# Reshaping a minibinder against FliT

The target is FliT from Alicyclobacillus: MKENIDFQTVHQLSNMIFSALHEQRFVDVFVLLQHRSDLIDRVLQISTNNIENKDIEKAYLDTQNMIEKIKISLDKVQAHYESYLSNVNAHRAYMMSKFAL

The starting design is a 92-residue minibinder: MSELEKLGKKLSDLAEKLEALAPDEDSDELFKEAADTFLAFIKAAKKEGVPISKAMQKVALKLAHRKLEQYDQRRLKKKLKKKKKDDDDDDD

The site spans two helical stretches of the target, roughly F26 to Q45 and N53 to H80. The binder lays its third helix along both, while its second helix sits against target V27 and F30. Every structure and outcome here comes from computer prediction, with nothing measured in the lab.

Each step makes substitutions in the binder and is compared with the best design so far.

## Step 1

Problem: What do H65->Y, Y71->H and K79->A do to the starting design?

Solution: The ranking is about the same, so the starting design stays. Y65 keeps histidine's contacts with target I70 and K71 and adds I67. H71 still hydrogen-bonds to target D41, though without tyrosine's packing, and A79 still touches target L44 and I56. Small gains and losses may cancel.

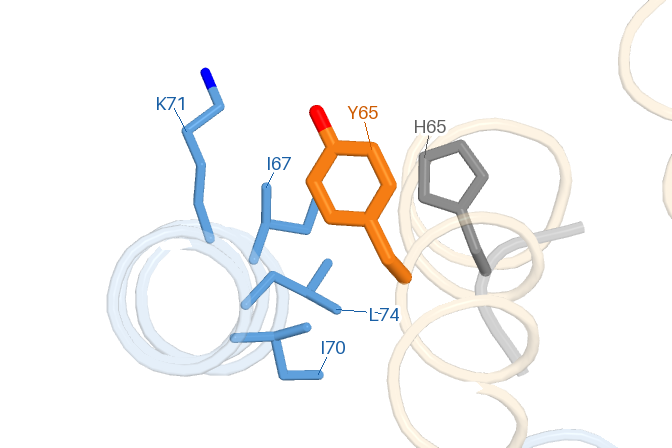
H65->Y beside target I67, I70, K71 and L74, with the old side chain gray, the new one orange and target residues blue. In every panel, a dashed line is a polar contact in that particular model; some don't hold up in repeat predictions, and the text doesn't count them.

## Step 2

Problem: How does the design respond to L68->F, R75->K and K77->F?

Solution: It ranks worse. F68 adds target I17 and I70 to leucine's partners, L33, T63, M66 and I67. K75 preserves the salt bridge to target D41, and F77 still lies against target Y60. These contacts don't explain the loss, although a rigid ring at 68 could crowd the space between the target's helices.

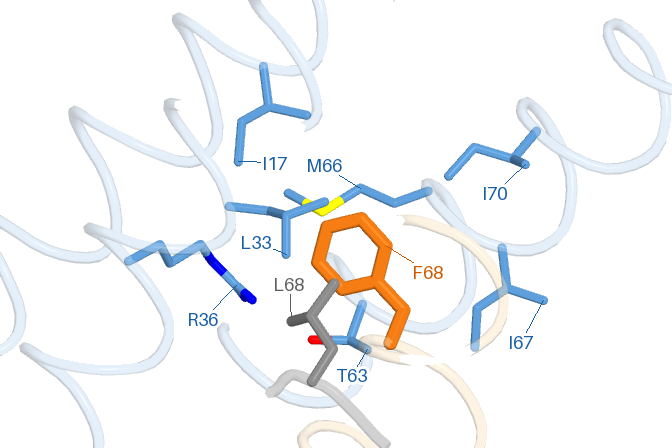
L68->F among target I17, L33, T63, M66, I67 and I70.

## Step 3

Problem: What comes of L39->M, L63->F and K77->R?

Solution: Predicted binding is stronger, and all three substitutions carry forward. M39 touches target V31, where leucine touched F30. F63 stays on target F30, now pairing two aromatic rings. R77 keeps lysine's packing on target Y60 and adds a hydrogen bond to it. Any of these could contribute.

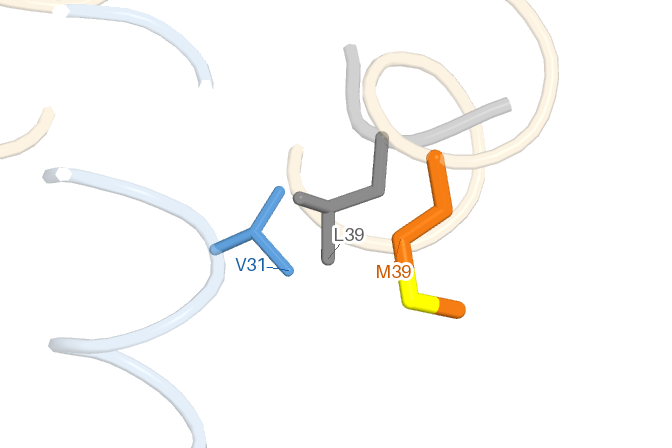
L39->M near target V31, with the old binder laid onto the new pose.

## Step 4

Problem: Where do H65->Y, L68->A and Y71->H take this design?

Solution: It ranks better and becomes the best design so far. Y65 adds target I67 to its contacts with I70, K71 and L74. A68 keeps target L33 and I67 but gives up T63 and M66, while H71 retains the hydrogen bond to target D41.

The substitutions at 65 and 71 also appear in step 1, without a gain, so a smaller residue at 68 may let the helix settle. The background differs too, however, so alanine cannot take sole credit.

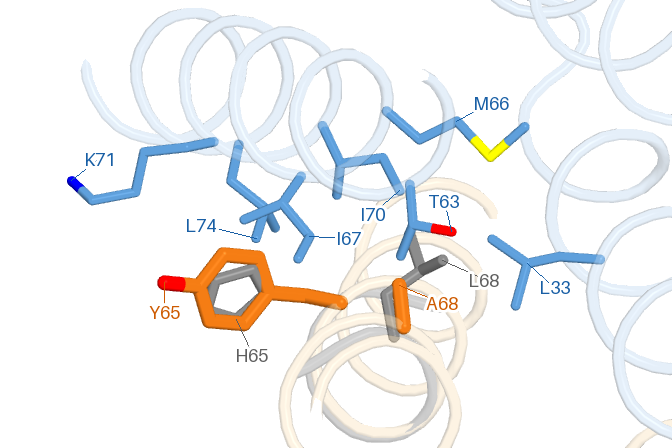
L68->A and H65->Y against target L33, T63, M66, I67, I70, K71 and L74.

## Step 5

Problem: What happens with L61->W, D72->N and K83->H?

Solution: The design ranks far worse, and no reliable binding arrangement emerges. Beforehand, L61 nestles among target F26, I70, S73 and L74, D72 hydrogen-bonds to target S37, and K83 to the backbone of target I51. Tryptophan may overfill leucine's pocket, but with no trustworthy structure that is a guess.

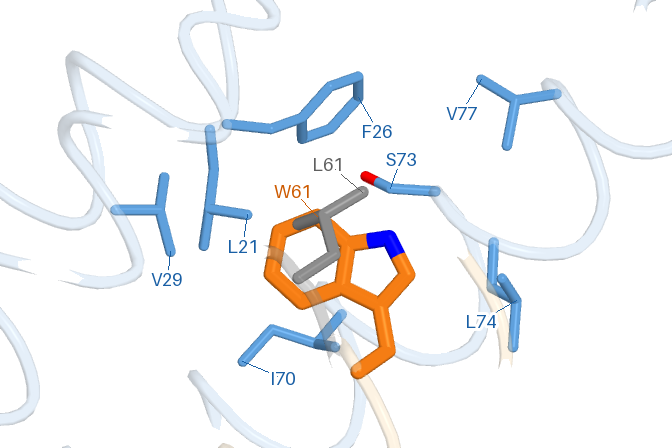
L61->W with target F26, I70, S73, L74 and V77.

## Step 6

Problem: How do K67->R, H71->F and D87->E fare?

Solution: They bring a predicted loss. Phenylalanine cannot reproduce histidine's hydrogen bond to target D41, and F71 finds no lasting partner. R67 keeps target S37 but loses L33, while E87 preserves the hydrogen bond to target N53. The binder also shifts. Losing the polar contact at 71 is one plausible cause.

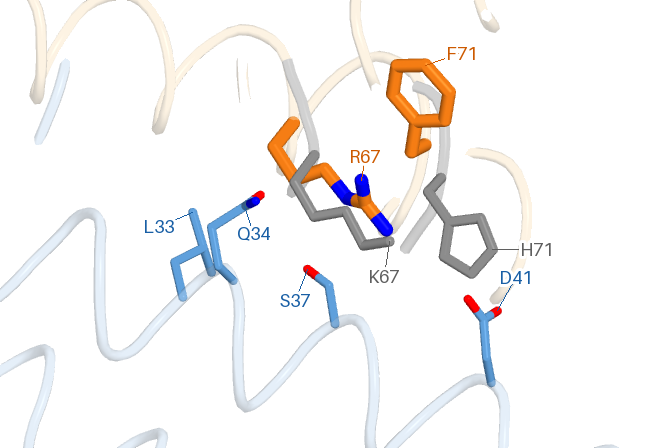
K67->R and H71->F near target L33, Q34, S37 and D41.

## Step 7

Problem: What is the effect of K32->H, L61->W and D72->N?

Solution: Predicted binding is much weaker, again without a dependable complex. The original K32 only grazes target Q34, so suspicion falls on the pair shared with step 5. Added bulk at 61 and lost charge at 72, beside target S37, cannot be told apart here.

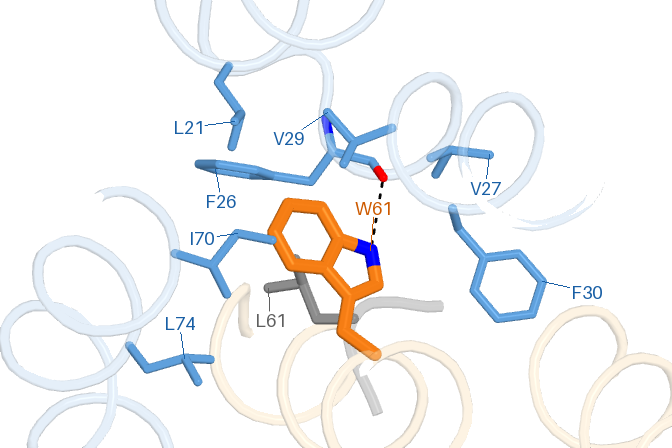
L61->W with target F26, V27, F30, I70 and L74.

## Step 8

Problem: What follows from L61->I, K62->R and A68->M?

Solution: A large predicted loss. I61 holds target F26 and I70 but lets go of S73 and L74, perhaps because isoleucine branches closer to the backbone than leucine. R62 rests on target L74, which lysine only brushed. M68 regains target T63 and M66, so filling that space again is not enough to rescue the design.

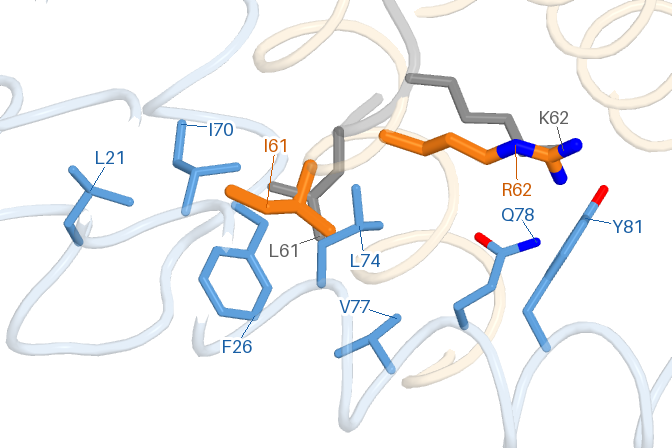
L61->I and K62->R near target F26, I70, L74, V77 and Q78.

## Step 9

Problem: How does the design take K32->D, F63->L and Y65->A?

Solution: It ranks far worse. Y65 covers target I67, I70, K71 and L74, whereas alanine scarcely reaches I70. L63 still meets target F30, and D32 has no stable contact. Uncovering that largely hydrophobic patch is a likely cost, though binder R77 also loses its hydrogen bond to target Y60.

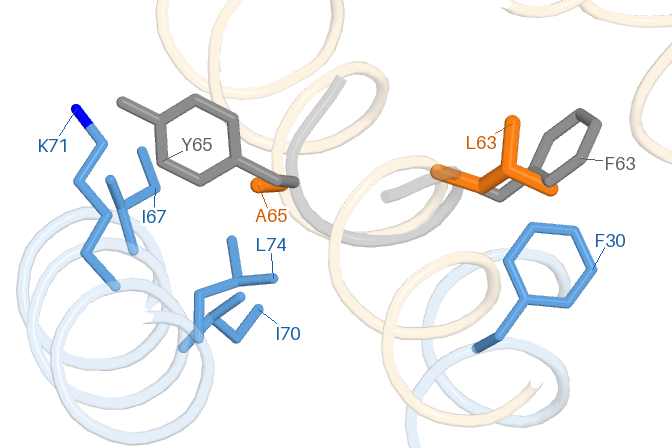
Y65->A and F63->L with target F30, I67, I70, K71 and L74.

## Step 10

Problem: What do F38->M, D72->G and K79->M bring?

Solution: Together they are expected to hurt. M38 keeps target V27 and F30, and M79 adds target I56 to L44. G72 loses the hydrogen bond to target S37 and only skims Y60 and T63. Glycine also tends to loosen helices, which makes it a reasonable suspect.

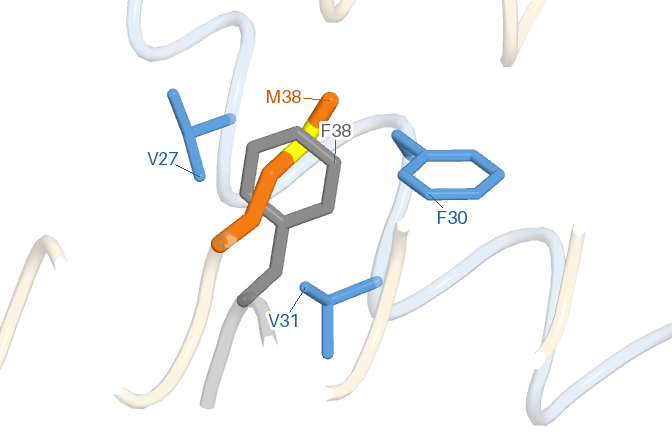
F38->M against target V27, F30 and V31.

## Step 11

Problem: What results from L61->N, F63->L and Y65->A?

Solution: The design ranks far lower, and its placement on the target is uncertain. It repeats two substitutions from step 9 and puts a polar amide where leucine met target F26, I70 and L74. Weakening neighboring hydrophobic contacts together may leave too little to position the helix.

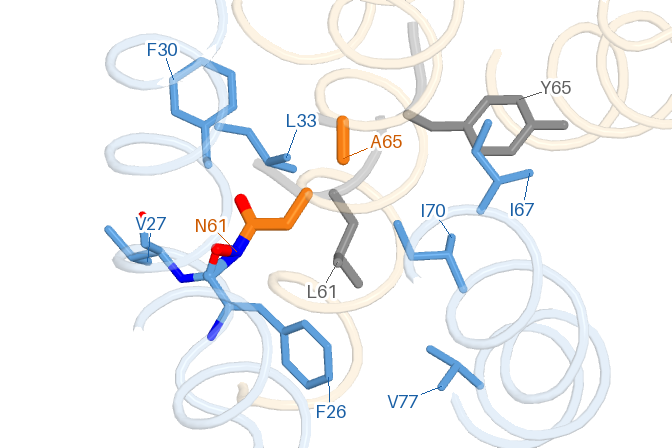
L61->N and Y65->A with target F26, F30, I67, I70 and V77.

## Step 12

Problem: How do K32->H, K62->V and Y65->I compare?

Solution: Predicted binding is weaker. I65 keeps target I67, I70 and K71 but misses L74. V62, like lysine, hardly meets target L74, and H32 has no consistent partner. The binder shifts, with its F31, A34 and A35 leaving target F30. Tyrosine's broad ring may suit the patch at 65 better than a branched chain does.

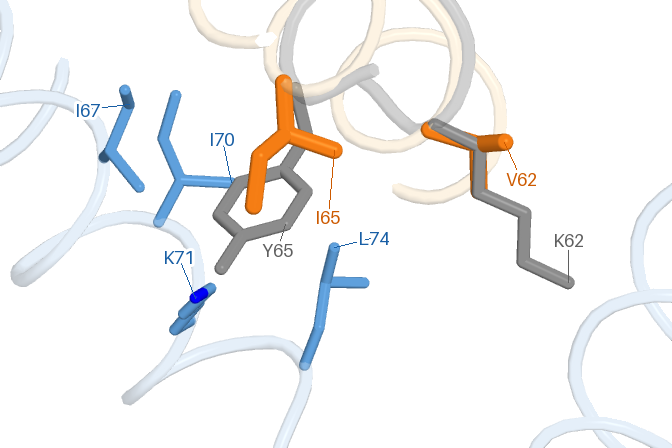
Y65->I and K62->V near target I67, I70, K71 and L74, with the old binder laid onto the new pose.

## Step 13

Problem: What happens with A35->L, A60->Y and A68->V?

Solution: The predicted loss is large, and no credible complex forms. All three alanines touch the target: A35 at F30 and Q34, A60 at V27, and A68 at L33 and I67. Contact through a lone methyl group implies a close approach, so larger side chains may prop the partners apart.

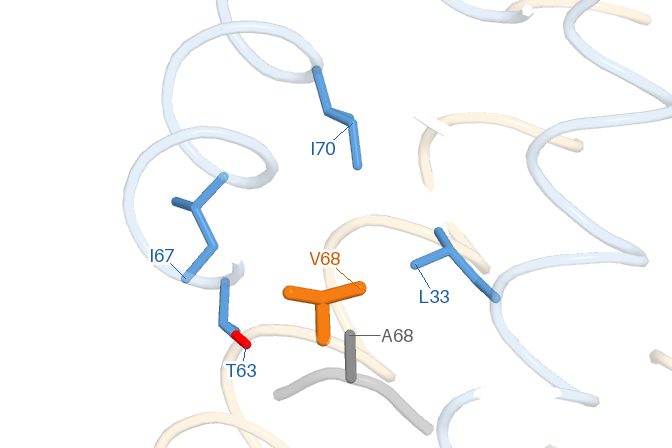
A68->V beside target L33, T63, I67 and I70.

## Step 14

Problem: Where do K67->Q, R77->K and K81->R lead?

Solution: To a design that ranks worse. Q67 keeps target S37 but trades L33 for Q34. K77 lies on target Y60 without arginine's hydrogen bond, and neither residue at 81 engages the target. The changes at 67 and 77 look the likelier causes, though binder F31 and A34 also lose target F30.

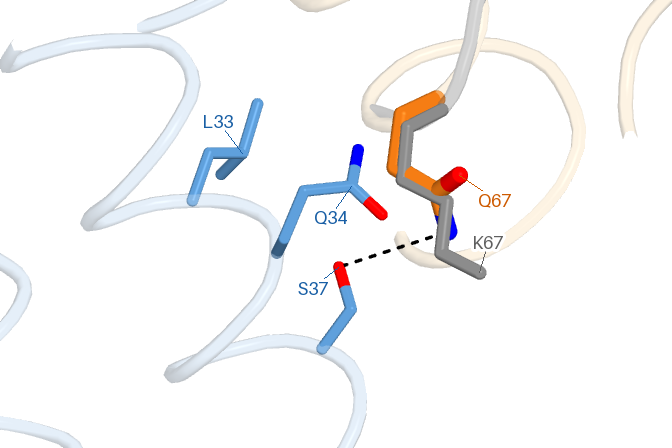
K67->Q near target L33, Q34 and S37.

## Step 15

Problem: What do L61->V, F63->Y and R75->E do?

Solution: They are expected to hurt badly. The binder shifts, and V61 exchanges target S73 and L74 for V29 and F30. Y63 leaves target F30 and only grazes Y84. E75 replaces the salt bridge to target D41 with a like charge, probably repelling it, and barely reaches D41 or L44. Each could add to the damage.

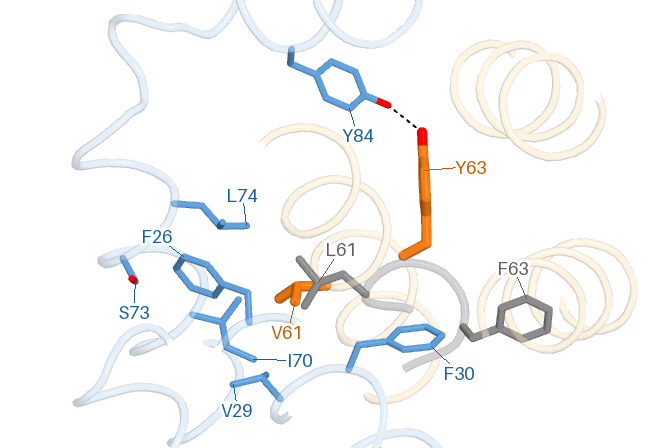
L61->V and F63->Y with target F26, V29, F30, I70, S73, L74 and Y84.

## Step 16

Problem: How does the design fare with F31->H, M39->I and E69->S?

Solution: Predicted binding is far weaker. The more polar H31 loses phenylalanine's contact with target F30, and I39 moves from target V31 to F30. S69 rests on target I67, which glutamate only brushed. Disturbed packing around target F30 may be responsible, and binder R77 also loses its hydrogen bond to target Y60.

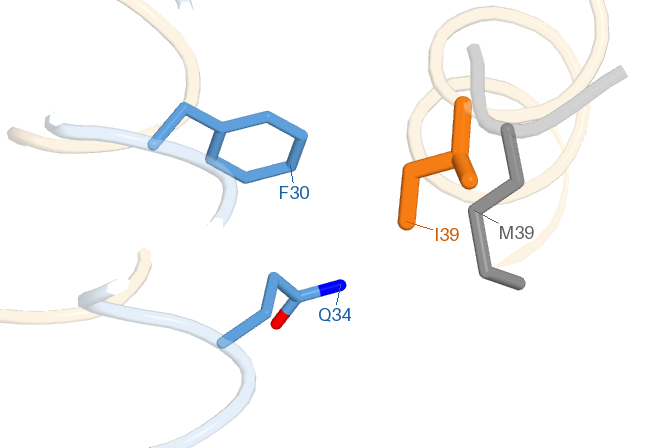
M39->I near target F30 and Q34, with the old binder laid onto the new pose.

## The final design

The overall best comes from step 4 and carries L39->M, L63->F, H65->Y, L68->A, Y71->H and K77->R. It ranks far better than the start, and its interface is predicted with confidence.

Its sequence is: MSELEKLGKKLSDLAEKLEALAPDEDSDELFKEAADTFMAFIKAAKKEGVPISKAMQKVALKFAYRKAEQHDQRRLRKKLKKKKKDDDDDDD

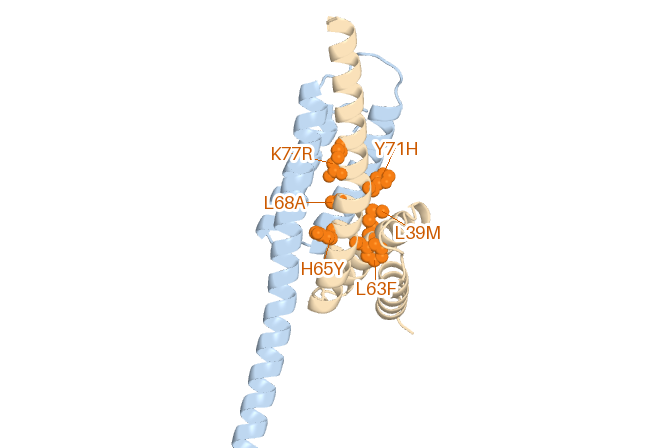
The final complex, with the target pale blue, the binder pale orange and side chains that differ from the start as orange spheres.

## What FliT wants from a binder

Every step changes three residues, so these preferences are inferred from patterns.

The predictions favor a closely fitted hydrophobic core. Binder F31, F38 and F63 surround target F30, with M39 beside target V31. Binder L61 fits among target F26, I70, S73 and L74, and every design replacing it ranks far worse. Binder Y65 covers the adjoining patch from target I67 to L74. Alanine is favored at binder position 68, and probably at 35 and 60.

Along the rest of the helix, the predictions favor matched polar partners: binder H71 and R75 for target D41, D72 for target S37, and R77 for target Y60. Binder K67 does best left against target L33 and S37.

They disfavor added bulk at the close-fitting alanines, a small residue at 65, loss of the hydrogen bonds at 71, 72 or 77, and negative charge facing target D41. A side chain that touches more of the target does not necessarily improve predicted binding.